Designing an antibody Fv against a cupin domain

An arginine set between two glutamates marks the site on this target, a cupin domain-containing protein from Betaproteobacteria. All structures and binding effects here are computed and would need confirming by experiment.

Target sequence: MGGPDYSPVFGGCVEGDRMMVAVMRAPAGKFADLHSHPNEQWIYILEGRLEFHIEDQVQILGPGAVIYIPAEKLHKAGALPDSDCVFFTCKDAASGLHGTKHPE

Starting Fv: VH: EVQLQQSGAELARPGASVKLSCKASGYISTNHFMQWVKQRPGQGLEWIGAIKAFDGETRYIQNFKGKATLTADKSSSTAYMQLSSLASEDSAVYYCARFPTYDDNNGRSYWGQGTSVTVSS VL: DIVMTQSPASLSMAIGEKVTIRCITSTDLYKLLNWYQQKPGEPPKLLISEASNLAPGVPSRFSSSGYGTDFVFTIENMLSEDVADYYCLQIYHVPATFGGGTKLEIK

Numbering runs sequentially along each chain, following no antibody scheme. Binder residues are labelled heavy or light; all others are the target's. The starting heavy chain reaches R25, E47, R49 and the P81–D84 loop, while the light chain meets R49, E51, I60 and L80.

How do heavy K52S, R59M, Y102F and D103V affect binding? Predicted strength decreases. The mutant has no reliable pose, so its contacts are unknown. It gives up heavy K52's salt bridge to D84 and heavy R59's hydrogen bond to the P81 backbone, perhaps outweighing any relief from removing heavy D103's charge near E47.

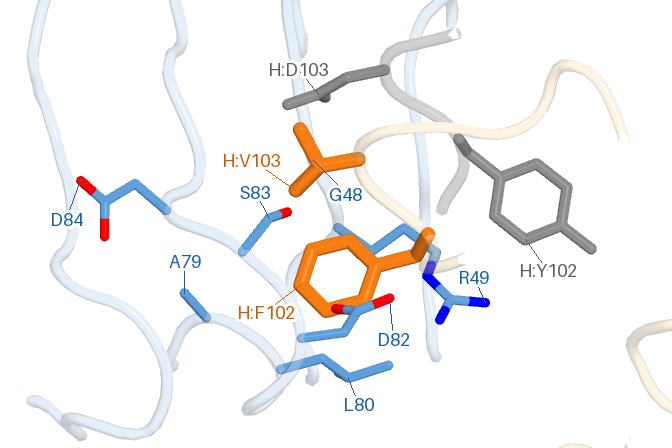
Heavy D103V and Y102F, overlaid on the earlier pose near G48, R49 and D82, with old side chains gray, new ones orange and target residues blue. Each close-up shows one of several predicted models, with close polar atoms joined by dashes; the text goes by what most predictions agree on, which may be fewer bonds.

If heavy N31M and Y102R and light Y30K and Y92G were the only differences, would binding stay the same? No, it is predicted to decrease, again with an uncertain pose. Methionine cannot reproduce heavy N31's hydrogen bonds to R25 and E47, and three contacting tyrosines disappear, so several explanations compete.

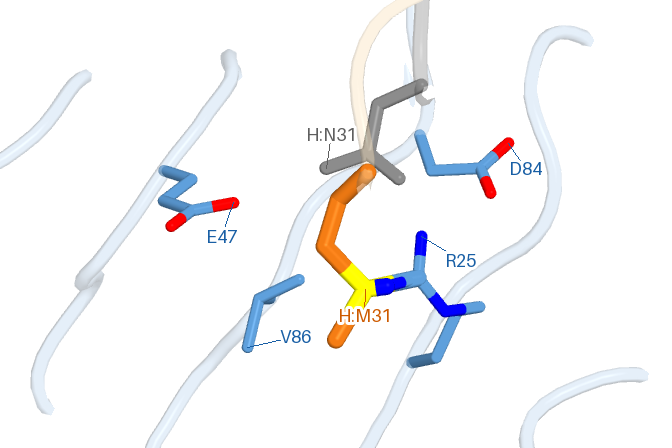
Heavy N31M beside target R25, E47 and D84.

Should a mutant with heavy R59K and light Y30F, L32N and Y92F bind worse than the running best? Yes, according to the prediction. No dependable pose emerges. Phenylalanine lacks the hydroxyl light Y92 offers E51, and asparagine puts a polar group near I60 and L80; either might matter.

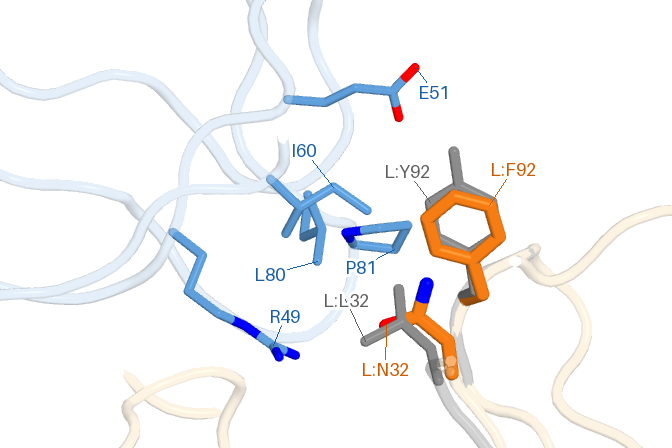
Light Y92F and L32N, overlaid on the earlier pose near E51, I60 and L80.

Would binding be better or worse after heavy T101V and G107L and light I91D? Far better, in the model, and this becomes the running best. In CDR-H3, heavy L107 lies against R49, where glycine made no steady contact, plausibly covering the arginine's hydrocarbon stem. Heavy V101 only grazes D82, and light D91 only grazes P81. Heavy S29 and H32 gain hydrogen bonds to E47, and heavy D103's repulsion with it disappears. No single substitution can claim the gain.

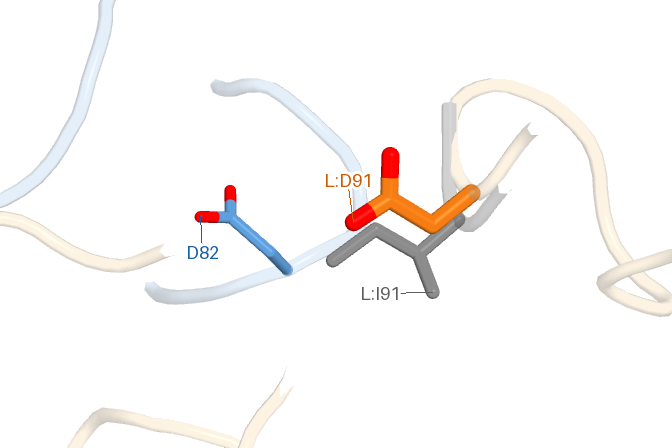
Light I91D near target D82.

Do heavy Y102A and light L32V and Y92R hurt binding? Yes, predicted binding suffers. Light R92 forms a salt bridge with E51, but light V32 draws back from I60 and L80. Heavy Y102 covered R49, G62 and P63, whereas alanine reaches only P63. The lost packing may outweigh the new charge pair.

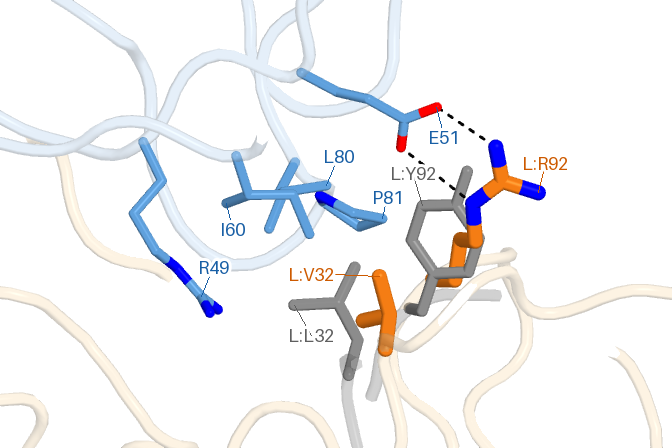
Light Y92R and L32V near target E51, I60 and L80.

Is the mutant with heavy F54L and R59K and light Y92S expected to bind less well than the running best? Yes, much weaker binding is predicted. Heavy K59 retains the hydrogen bond to P81's backbone but not the packing. Leucine loses heavy F54's contact with R25, and serine loses light Y92's hold on E51 and L80. These smaller side chains seem unable to span the interface.

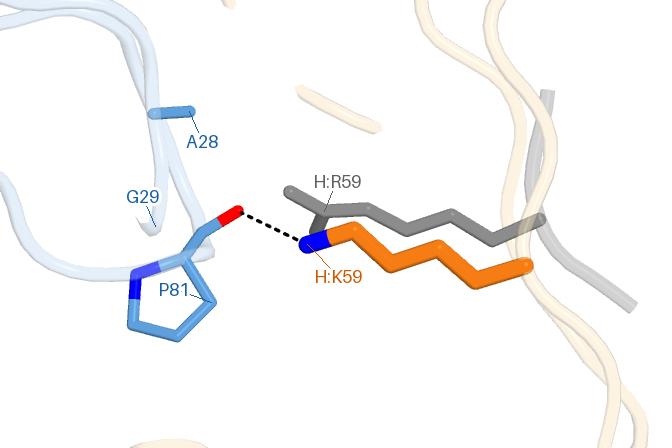
Heavy R59K near target A28, G29 and P81.

What do light L29V, L32V, A55Q and Y92R do to binding? Predicted strength increases, giving a new running best. In CDR-L3, light R92 replaces a hydrogen bond to E51 with a salt bridge and rests against F31. Light V32 keeps L80, while light V29 and Q55 make no steady target contact. Light L32V and Y92R fared poorly alongside heavy Y102A, which points toward that alanine as the earlier problem, though the two additional substitutions prevent a clean comparison.

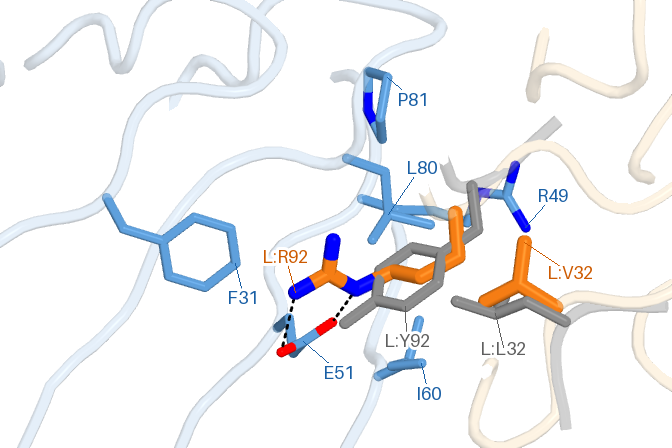
Light Y92R and L32V near target F31, E51 and L80.

With heavy F54W and Y102I and light Y30I, would binding remain the same? No, the computed binding drops sharply. Heavy W54 still meets R25, and light I30 adds I60 to its contacts with E51 and V58. Heavy I102 loses G62, and light K31 loses its hydrogen bond to the I60 backbone. Aromatic shape may matter, but these modest changes hardly explain so large a fall.

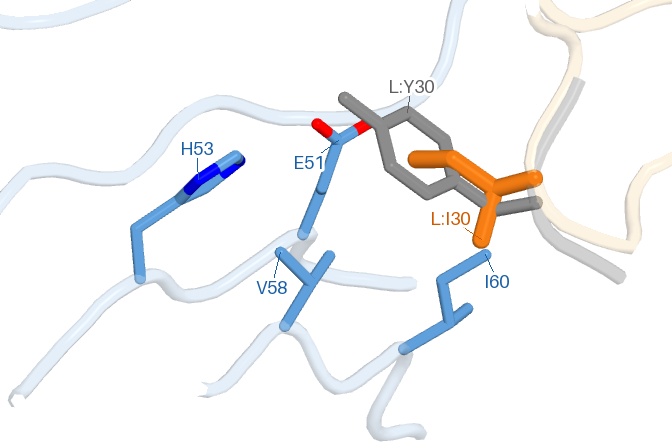
Light Y30I beside target E51, H53, V58 and I60.

Should the heavy I28T and N106K mutant bind worse than the running best? No, it is predicted to bind better, and both substitutions carry forward. Neither position steadily touches the target, before or after. Elsewhere, heavy F33 and light D91 settle against D82 and light Y30 regains I60, while heavy S29 releases E47 and heavy F54 releases R25. The benefit is presumably indirect.

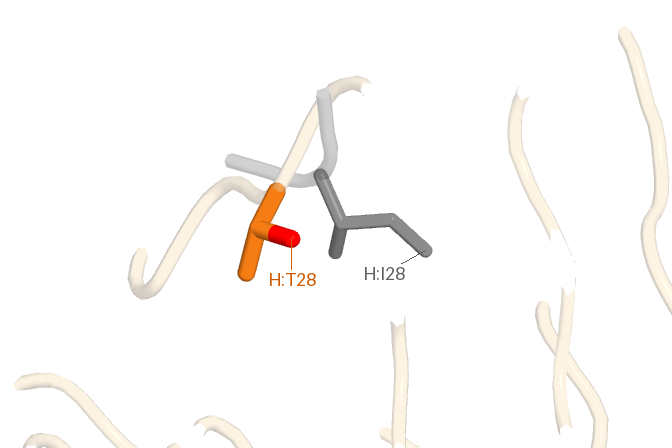
Heavy I28T, with no target residue close enough to draw.

Is binding better or worse after heavy N31H and Y102E and light Y30G? Much worse, the prediction says. Heavy H31 preserves the bonds to R25 and D84, so the damage probably lies elsewhere. Heavy E102 touches only P63, and light G30 abandons E51, V58 and I60. Neither replacement offers tyrosine's broad surface.

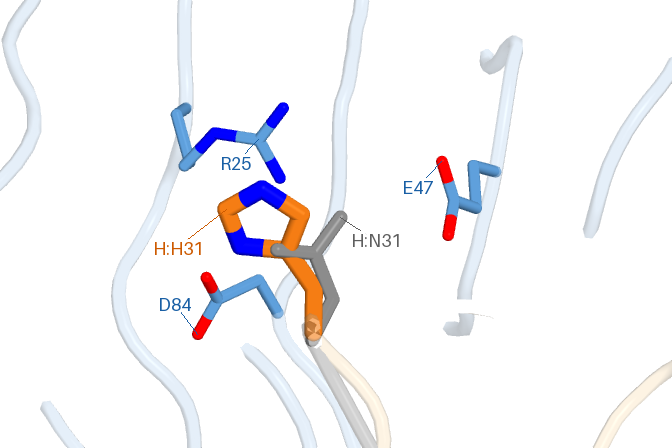
Heavy N31H beside target R25, E47 and D84.

Do heavy H32T and V101T harm binding? No, they are predicted to be essentially neutral, and the running best stands. Heavy T32 meets S83 as histidine did. Heavy T101's hydroxyl adds a hydrogen bond to D82, but heavy Q35 loses its own, and heavy F33 and light D91 stop packing there. Gains and losses apparently cancel.

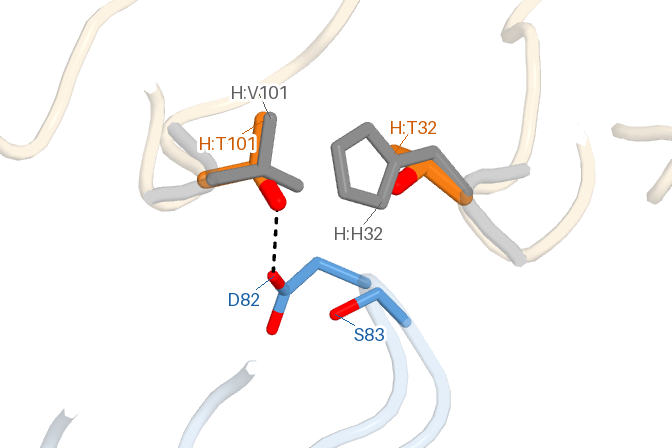
Heavy V101T and H32T beside target D82 and S83.

Would one expect heavy L107F with light D91R to bind less well? Yes, far weaker binding is predicted. Heavy F107 still lies against R49, and light R91 turns a repulsion with D82 into a salt bridge, while heavy R59 loses its packing on P81. Bulkier side chains may crowd this region, although the contacts do not establish that.

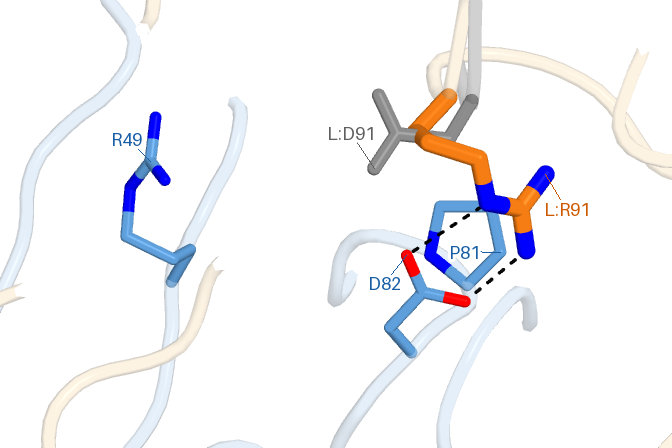
Light D91R near target R49, P81 and D82.

What is the impact of heavy L107F with light K31R? Predicted binding weakens. Contact with R49 survives, and light R31 holds the I60 backbone as lysine did, though light Y30 slips off I60. The contacts explain little, but two setbacks with heavy F107 suggest that leucine fits better.

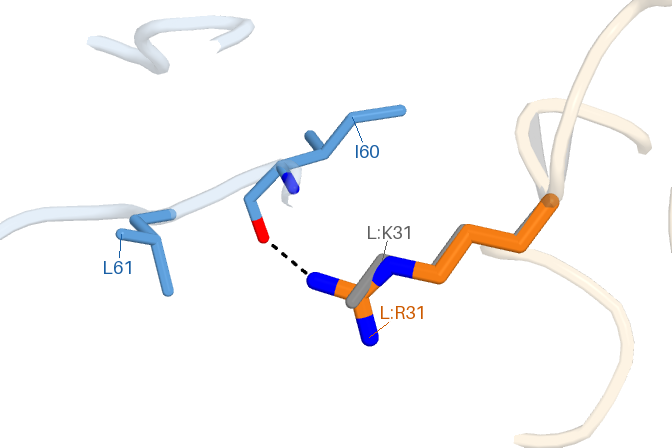
Light K31R beside target I60 and L61.

If heavy N31Y, F99R and L107G and light E50V were introduced, would binding hold steady? No, it is predicted to fall steeply, and the pose becomes unreliable. R49 is deprived of both heavy L107's packing and light E50's salt bridge, a plausible cause. Tyrosine may also be too large for heavy N31's place between R25 and D84.

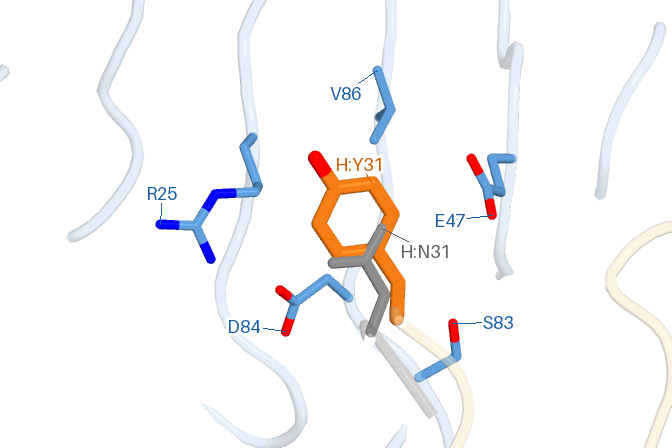
Heavy N31Y near target R25, E47 and D84.

Should light Y30H, D91R and R92Y bind worse than the running best? Yes, far worse by the computed estimate. Light H30 keeps V58 and I60 but loses E51. Light Y92 gives up F31 and trades the E51 salt bridge for a hydrogen bond. Light R91 again pairs with D82, showing that an added salt bridge guarantees nothing.

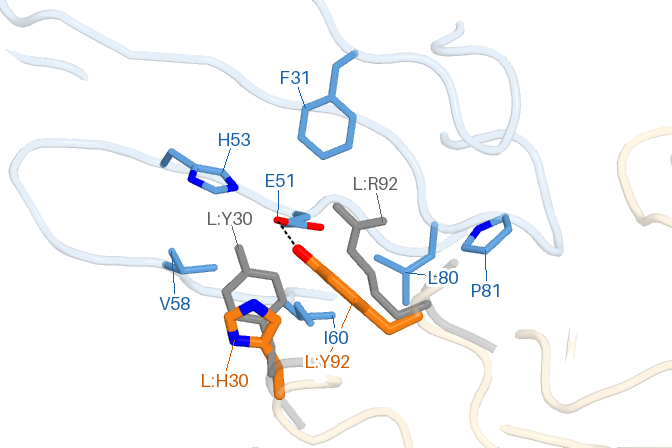
Light R92Y and Y30H near target F31, E51, V58 and I60.

Would binding improve or decline after heavy F33S and Q35F and light K31Y? It declines greatly in the model. Light Y31 maintains the I60 contacts. In CDR-H1, however, heavy S33 loses the ring's packing on A28 and D82 and the backbone bond to D82, while heavy F35 cannot replace glutamine's hydrogen bond. Heavy N31 also releases R25. The grip on the acidic loop appears to loosen.

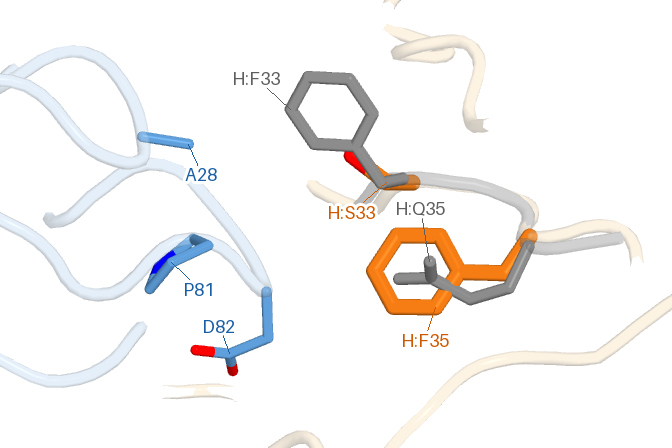
Heavy F33S and Q35F near target A28, P81 and D82.

Do heavy Q35P and light R92F hurt binding? Yes, predicted binding suffers. Proline offers D82 no hydrogen bond, and heavy F33 and V101 also stop packing there. Light F92 touches E51 and L80 but forfeits the salt bridge and F31. Both acidic residues lose a polar partner, which likely contributes.

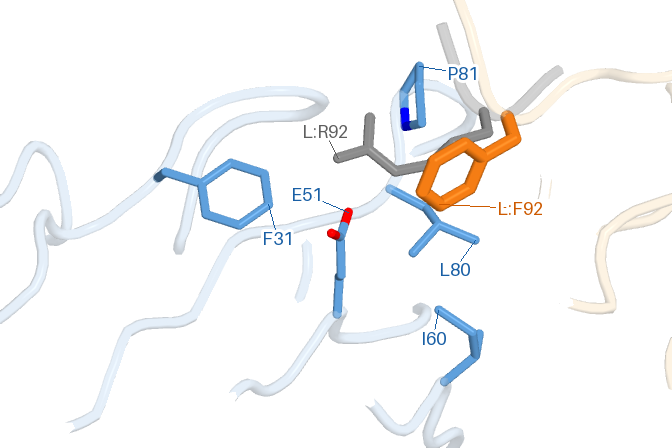
Light R92F beside target F31, E51 and L80.

The overall best carries heavy I28T, T101V, N106K and G107L and light L29V, L32V, A55Q, I91D and Y92R. It has a confidently modelled interface and is predicted to bind far better than the start.

Final Fv: VH: EVQLQQSGAELARPGASVKLSCKASGYTSTNHFMQWVKQRPGQGLEWIGAIKAFDGETRYIQNFKGKATLTADKSSSTAYMQLSSLASEDSAVYYCARFPVYDDNKLRSYWGQGTSVTVSS VL: DIVMTQSPASLSMAIGEKVTIRCITSTDVYKVLNWYQQKPGEPPKLLISEASNLQPGVPSRFSSSGYGTDFVFTIENMLSEDVADYYCLQDRHVPATFGGGTKLEIK

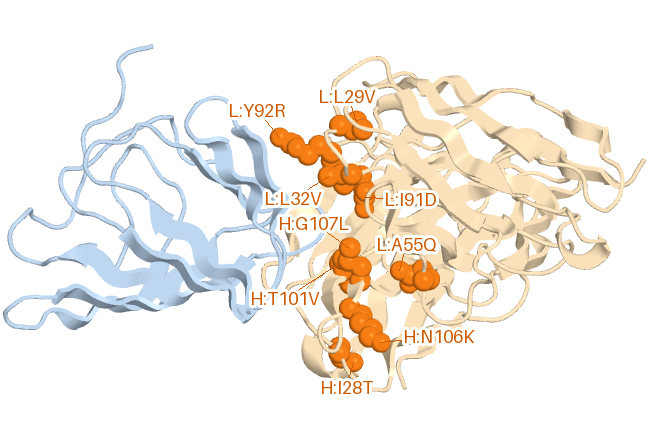
The final complex, with the target pale blue, the binder pale orange and side chains that differ from the start as orange spheres.

What does this target want? With substitutions tested only in groups, individual preferences remain inferences. The predictions favor surrounding R49 with tyrosine at heavy 102, leucine at heavy 107 and glutamate at light 50. They favor arginine at light 92 for E51 and F31, tyrosine at light 30 over V58 and I60, and lysine at light 31 for the I60 backbone. The P81–D84 loop suits an aromatic ring at heavy 33, hydrogen-bonding amides at heavy 31 and 35, lysine at heavy 52 and arginine at heavy 59. Heavy 32 and 101 appear to tolerate threonine together.

The predictions argue against replacing those two tyrosines, stripping polar partners from D82 and E51, or putting phenylalanine at heavy 107. They also disfavor arginine at light 91, despite its attractive charge: this site seems to reward fit as much as charge pairing.